# Shaping a minibinder against a UPF0311 protein

A histidine sits in a loop of the target, offering a binder both its ring and its backbone. The target is the UPF0311 protein SAMN03080599_02061 from Eubacteriales, possibly a single domain of it, and the binder is a helical protein of 78 residues. All structures and binding changes here are computed predictions, not experimental observations.

Target sequence: MMLETDLIMTLKVDIGAHQIVGDTVKGHLKVIPITGGSFEGPGMKGRVIPGGADWNSLIGGKLRHVFAKYTIETDDGELISIENEGYGEDTEPKPFIRTVPRFTVREGSPYDYLRSGVFVGSLKKGDGEFVEIQIFKLR

Starting binder: LSKRGLNPAGKKIVEEAEAVKKKIHKVFNAKEEAVEEYGKKHGLSERQVEEKLSKLNIERHAKNQVVDQEARRKIAGQ

The two are predicted to dock like this:
């Protein structure tokens, strides 16, 4: 039996210069500011609000951990909080990092359906100062 | 840098700036590959390589900021 997914969101997440924290108990840490961006999907589109960041660690020299927290705003003015976390091996070739995004919305939001379900993200380095993210919902 | 709300001259300015930044990105991708190859050849730790790559990231960002700043000046002069 194969699991099926629906693409629910594609994001262009603009990023800024790396802020190197250095070696920590959780690996070599850098913080990557999120400076803006856009997103689009069935039934929603809008912008990425600047101010979030990705806490990005290289653990044991091989395991990349990403944890991004940020907010997006739909064109109709609703805010959606995103926490997007995942692990990838630092091996070649590696065009994608797989993640498990989680969404938070206000009570009564028309996007309240995002609070439940199993989601998977696929992150790809952009050909500029941005990351391309596709988010899929498991059927 | 957005084309939203711009007349055709403004959109062309943004397109030209994006083309310049694409060339910058290509140059820095090559520099990053060279850093990784140098690290393998000389036995650098992954931390040492990460630091070198981060310096390239900072430099690339600074160059891109200059391109965007000039584009904004040209648009404002429309």

The binder's helix 2 runs past that histidine, His18, while helix 1 reaches the target's Lys125 and Glu92. Each candidate carries substitutions in the binder and is compared with the reference, the best design so far.

## 1. R60E and H61Y

Is predicted binding better after R60E and H61Y, or not? It's worse. In helix 2, Arg60 lies near the like charge of the target's Lys125, while His61 rests against the target's Gly16 and Ala17 and hydrogen-bonds to its Glu129. The candidate cannot be placed reliably, so its contacts are unknown and neither substitution can be singled out.

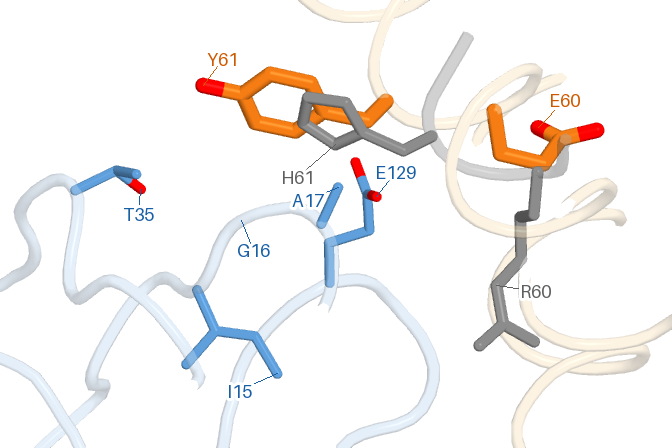
R60E and H61Y laid onto the reference's pose near the target's Gly16, Ala17 and Glu129, with old side chains gray, new ones orange and target residues blue. The close-ups each come from a single predicted structure, whose polar contacts are dashed; the discussion ignores those that don't recur across predictions.

## 2. E32D and E46D

Does modelled binding get worse or better with E32D and E46D? Most likely neither. Shortening Glu32 in helix 1 reduces its salt bridge with the target's Lys125 to a glancing contact. In helix 2, Asp46 still meets the target's Gly61 but no longer sits close to its negative Asp90. A loss and a gain may cancel.

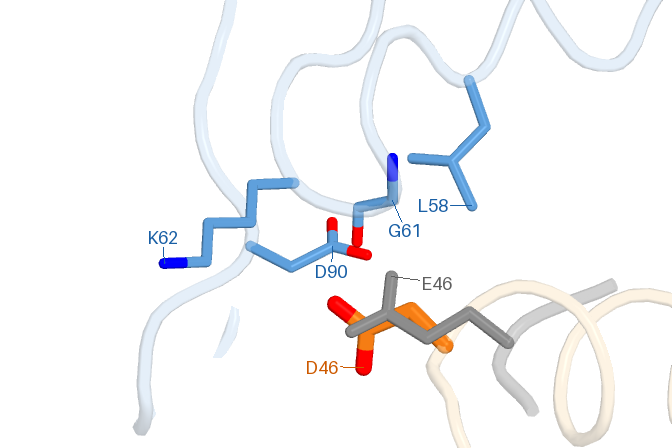
E46D beside the target's Leu58, Gly61, Lys62 and Asp90.

## 3. H61F

Is the H61F candidate predicted to bind worse than the reference? No, they're comparable. Phenylalanine keeps the ring contacts with the target's Gly16, Ala17 and Glu129 but cannot hydrogen-bond. The binder's His25 and Arg60 form polar links to Glu129 instead, which may compensate.

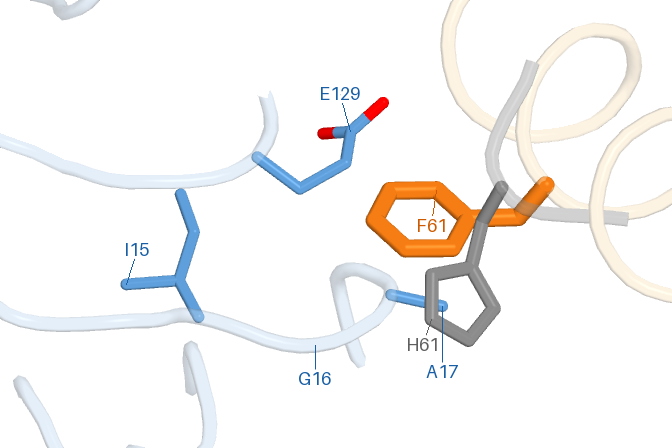
H61F beside the target's Gly16, Ala17 and Glu129.

## 4. N57Q

Is binding expected to be better after N57Q, or not? Better, yes, by a wide margin. Asn57 in helix 2 touches the target's His18 and hydrogen-bonds to its backbone. Glutamine, one carbon longer, keeps both interactions, adds a bond to the Gly16 backbone and lies against Ala17. The binder's Ser54 also engages His18. The extra reach seems to fit the amide to this loop, and the candidate becomes the reference.

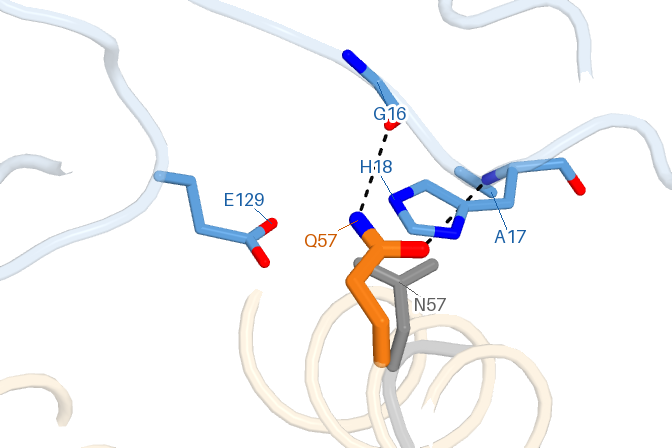
N57Q beside the target's Gly16, Ala17 and His18.

## 5. N64A

Does predicted binding get worse or better with N64A? Most likely neither. Asn64 in helix 2 only brushes the target's Glu129 in this reference, as does alanine, so there is probably little to lose. The binder's Asn29 takes over from His25 at the target's Asp127.

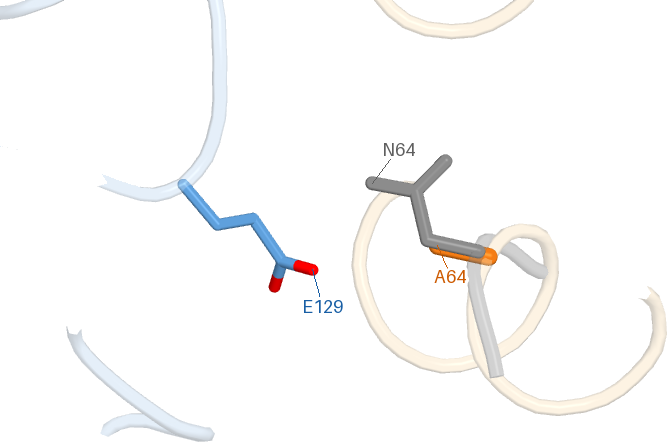
N64A beside the target's Glu129.

## 6. E50R

Is the E50R candidate modelled as binding worse than the reference? Yes, far worse. Glu50 in helix 2 forms salt bridges with the target's Lys30 and Arg64 and touches its Leu58. With arginine, no dependable binding position emerges, plausibly because a positive side chain now faces a positive patch.

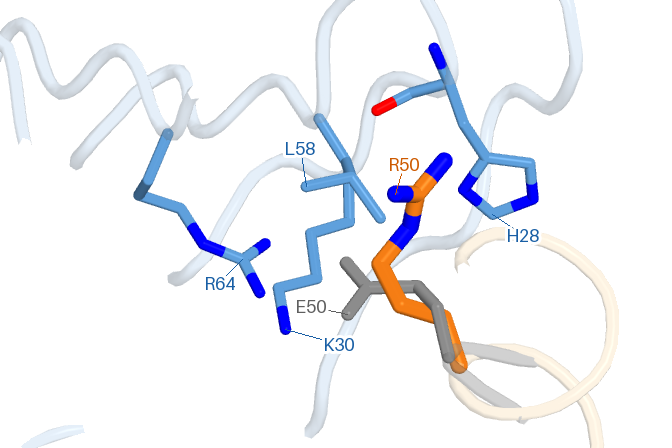
E50R laid onto the reference's pose near the target's Lys30, Leu58 and Arg64.

## 7. E50R and I58L

Is predicted binding better after E50R with I58L, or not? It's much worse. Besides reversing the charge at 50, this reshapes the binder's Ile58, which lies against the target's His18 and Ile20. The placement is again uncertain. E50R alone does comparable damage, so little can be learned about the leucine.

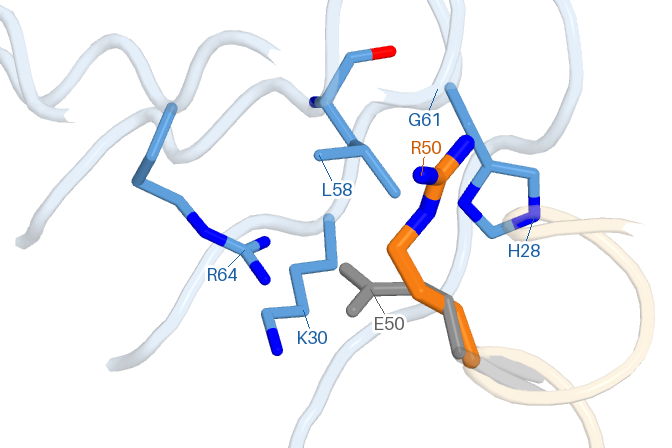
E50R laid onto the reference's pose near the target's His28, Lys30 and Arg64.

## 8. Q57T

Does computed binding get worse or better with Q57T? Much worse, most likely. Gln57 bonds to the backbone of the target's Gly16 and His18, whereas the threonine candidate has no trustworthy placement. A short, branched side chain probably cannot span that gap, and it also suits a helix less well.

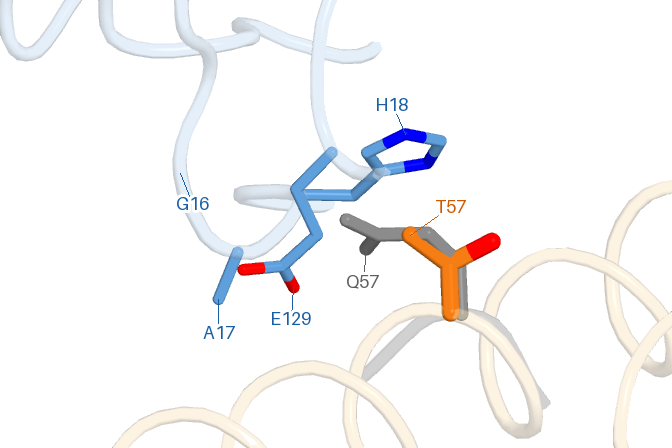
Q57T beside the target's Gly16, Ala17 and His18.

## 9. E46I

Is the E46I candidate predicted to bind worse than the reference? No, it's better. Glu46 touches the target's Gly61, while isoleucine settles against its Leu58, pairing hydrophobic side chains in a plausibly better fit. In helix 1, His25 shifts to the target's Glu129 and Asn29 bonds to the Asp127 backbone. This candidate becomes the reference, carrying N57Q and E46I.

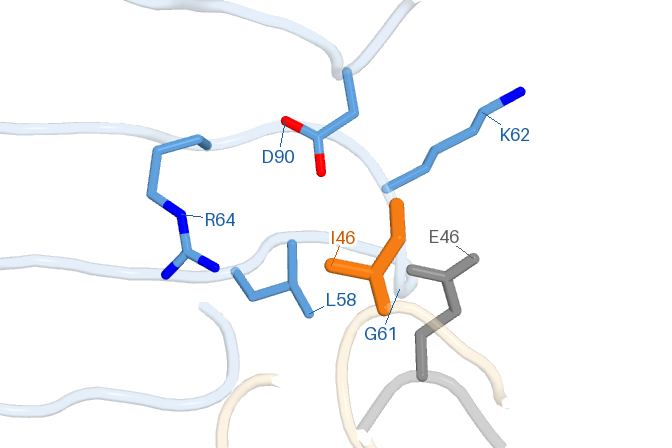
E46I beside the target's Leu58, Gly61 and Asp90.

## 10. R60H and H61Y

Is modelled binding better after R60H and H61Y, or not? It's far worse. His60 keeps arginine's contact with the target's Glu129 and adds a hydrogen bond, but Tyr61 loses Glu129, retaining only Gly16 and Ala17. The binder's Asn29 also leaves the target's Asp127. Since phenylalanine is tolerated at 61, tyrosine's hydroxyl is a suspect, though it is never tested alone.

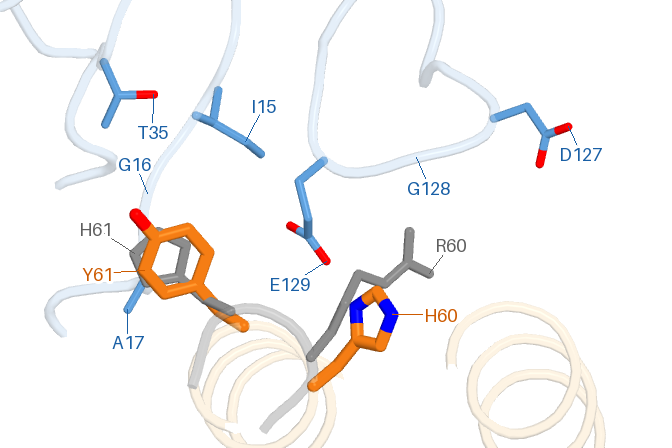
R60H and H61Y beside the target's Gly16, Ala17 and Glu129.

## 11. I46L

Does predicted binding get worse or better with I46L? Worse, most likely. Leucine keeps the contact with the target's Leu58 and also meets its charged Asp90. The binder's Asn29 and Arg60 lose their contacts with the target's Asp127 and Glu129. The two side chains are similarly hydrophobic, so shape presumably matters.

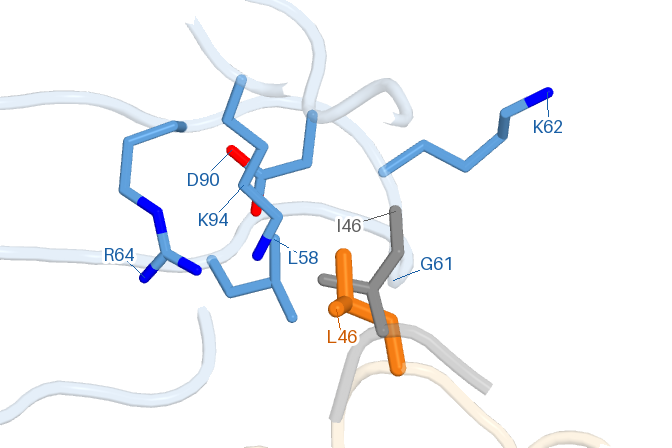
I46L beside the target's Leu58 and Asp90.

## 12. D68N

Is the D68N candidate expected to bind worse than the reference? No, they're comparable. Neither side chain at this helix 2 position makes lasting contact with the target, which probably explains why removing the charge matters little.

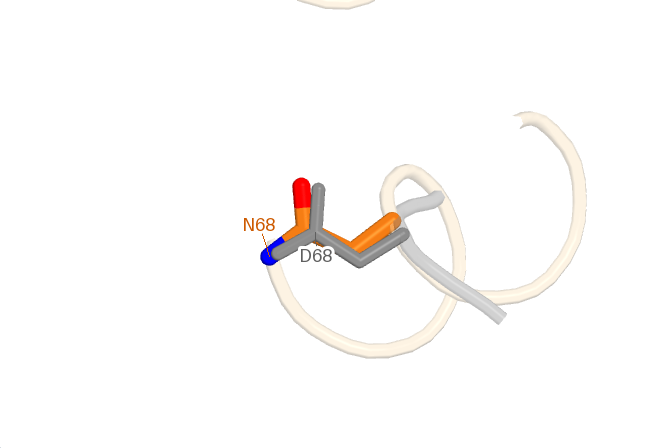
D68N, with no target residue close enough to be drawn.

## 13. E32W

Is computed binding better after E32W, or not? It's much worse. Tryptophan lies against the target's Lys125 but cannot form glutamate's salt bridge, and the binder's His25 and Asn29 lose their contacts with the target's Glu129 and Asp127. Candidate 2 gives up the same bridge with no net cost, so the bulky ring may be the greater problem.

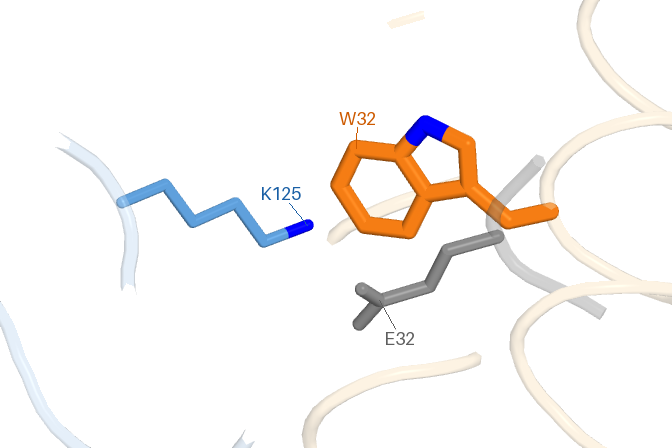
E32W beside the target's Lys125.

## 14. Q57S

Does modelled binding get worse or better with Q57S? Worse, most likely. In this reference, Gln57 hydrogen-bonds to the target's Gly16 backbone and Glu129. Serine makes neither bond and only touches His18, while the binder's His61 slips off Gly16. Reach again appears to matter.

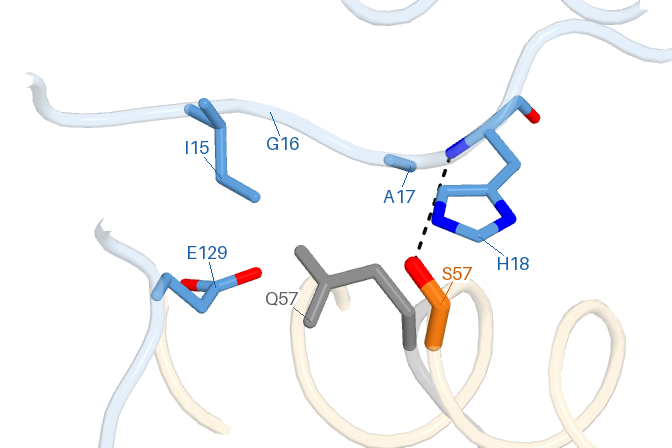
Q57S beside the target's Gly16, His18 and Glu129.

## 15. I46H

Is the I46H candidate predicted to bind worse than the reference? Yes, worse. Histidine leaves the target's Leu58 and hydrogen-bonds to its Gly61 backbone, while the binder's Asn29 loses the target's Asp127. An exposed hydrogen bond competes with water and may not repay the lost hydrophobic contact.

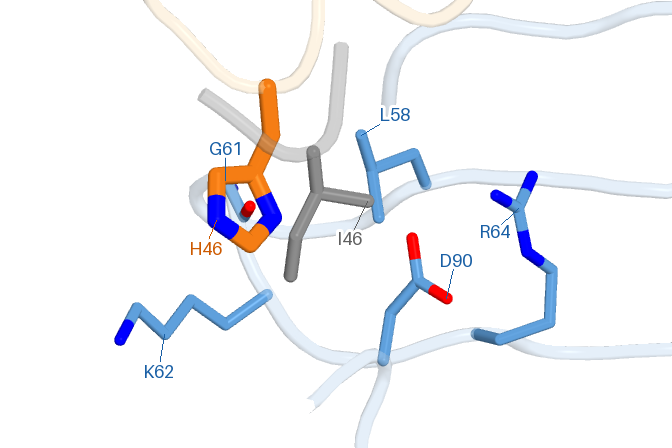
I46H beside the target's Leu58 and Gly61.

## 16. E36K

Is predicted binding better after E36K, or not? It's worse. Glu36 in helix 1 grazes the target's Lys94, whereas lysine has no steady partner, and the binder's Asn29 loses the target's Asp127. Repulsion between the lysines is possible, but such faint contact does not establish the cause.

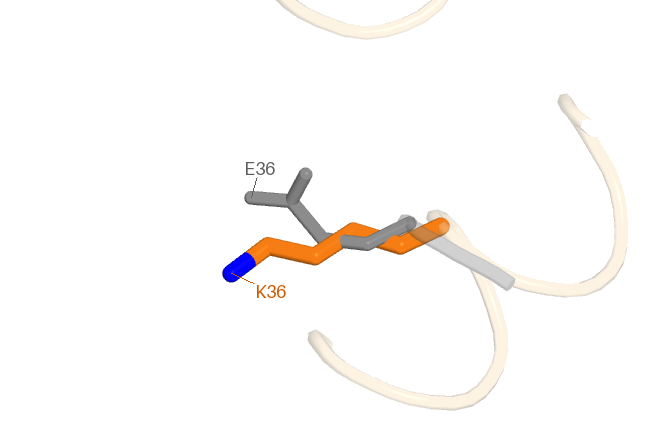
E36K with the old binder laid onto the new pose and no target residue close enough to be drawn.

## 17. H25N and E50D

Does computed binding get worse or better with H25N and E50D? Better, most likely. Asn25 in helix 1 keeps histidine's contact with the target's Gly128 but releases Glu129. The shorter Asp50 retains the salt bridges to the target's Lys30 and Arg64 without lying close to its negative Asp90. The binder's Lys40 also pairs with the target's Glu92, and Ser54 bonds to Lys30. Reduced repulsion may help, but neither substitution is isolated. Both enter the reference.

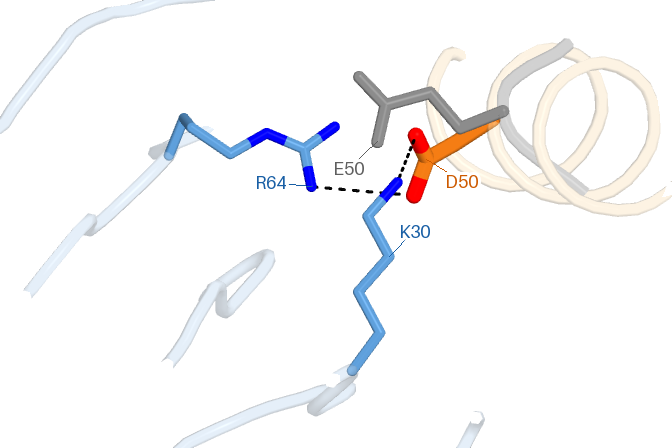
E50D beside the target's Lys30 and Arg64.

## 18. N29Q and Q57S

Is the candidate with N29Q and Q57S predicted to bind worse than the reference? Yes, worse. Gln29 keeps asparagine's bond to the target's Asp127 backbone and adds side-on contact. Ser57 still bonds to the target's His18 backbone but loses Gly16 and Ala17. Q57S is unfavorable alone in candidate 14, making it the likelier cause.

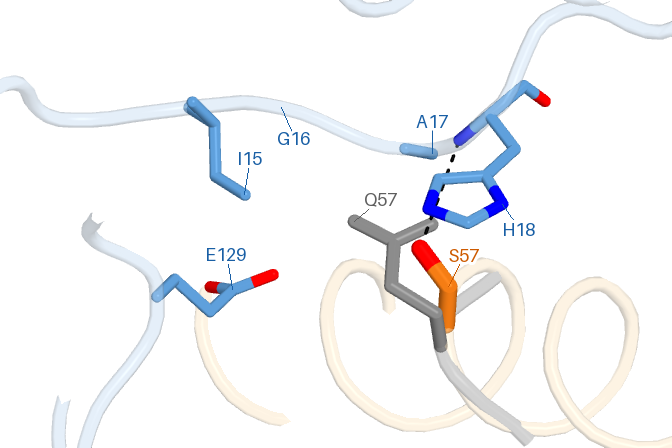
Q57S beside the target's Gly16, Ala17 and His18.

## 19. N25D and R60K

Is modelled binding better after N25D and R60K, or not? Not better; about unchanged. Asp25 touches the target's Gly128 as asparagine does. Lys60 gives up arginine's Gly128 backbone bond and Glu129 contact and sits near the target's positive Lys125. The binder's Lys40 also loses its salt bridge. The contacts do not explain why these losses cost so little.

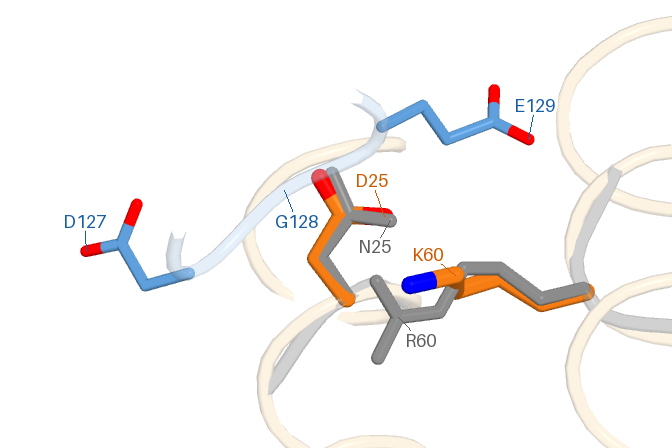
N25D and R60K beside the target's Asp127, Gly128 and Glu129.

## What does this target want from a binder?

The best design is candidate 17, carrying H25N, E46I, E50D and N57Q. It is predicted to bind far better than the start, with a confidently modelled interface.

Final binder: LSKRGLNPAGKKIVEEAEAVKKKINKVFNAKEEAVEEYGKKHGLSIRQVDEKLSKLQIERHAKNQVVDQEARRKIAGQ

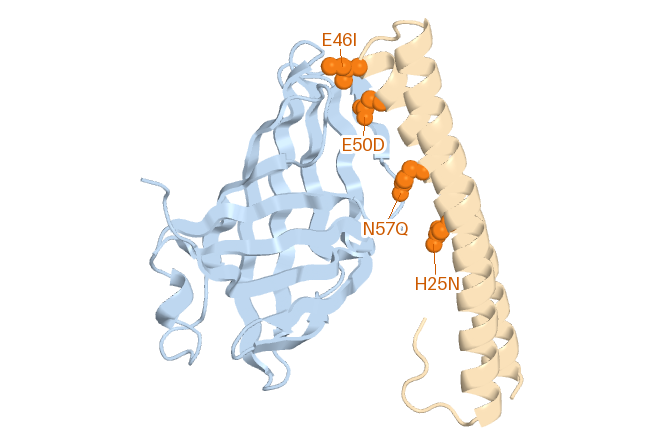
The final complex, with the target pale blue, the binder pale orange and side chains that differ from the start as orange spheres.

The predictions favor glutamine at binder position 57, long enough to hydrogen-bond with the backbone of the target's Gly16 to His18 loop. They favor an acid at 50, facing the target's Lys30 and Arg64, with aspartate preferred when accompanied by Asn25. At 46 they favor isoleucine against the target's Leu58, and at 61 either histidine or phenylalanine beside its Gly16 and Ala17. Position 68 tolerates losing its charge, and 64 its amide.

The predictions argue against shorter side chains at binder position 57, arginine at 50, leucine or histidine at 46, tryptophan at 32 and lysine at 36. Tyrosine at 61 also calls for caution, although it is only tested alongside changes at 60.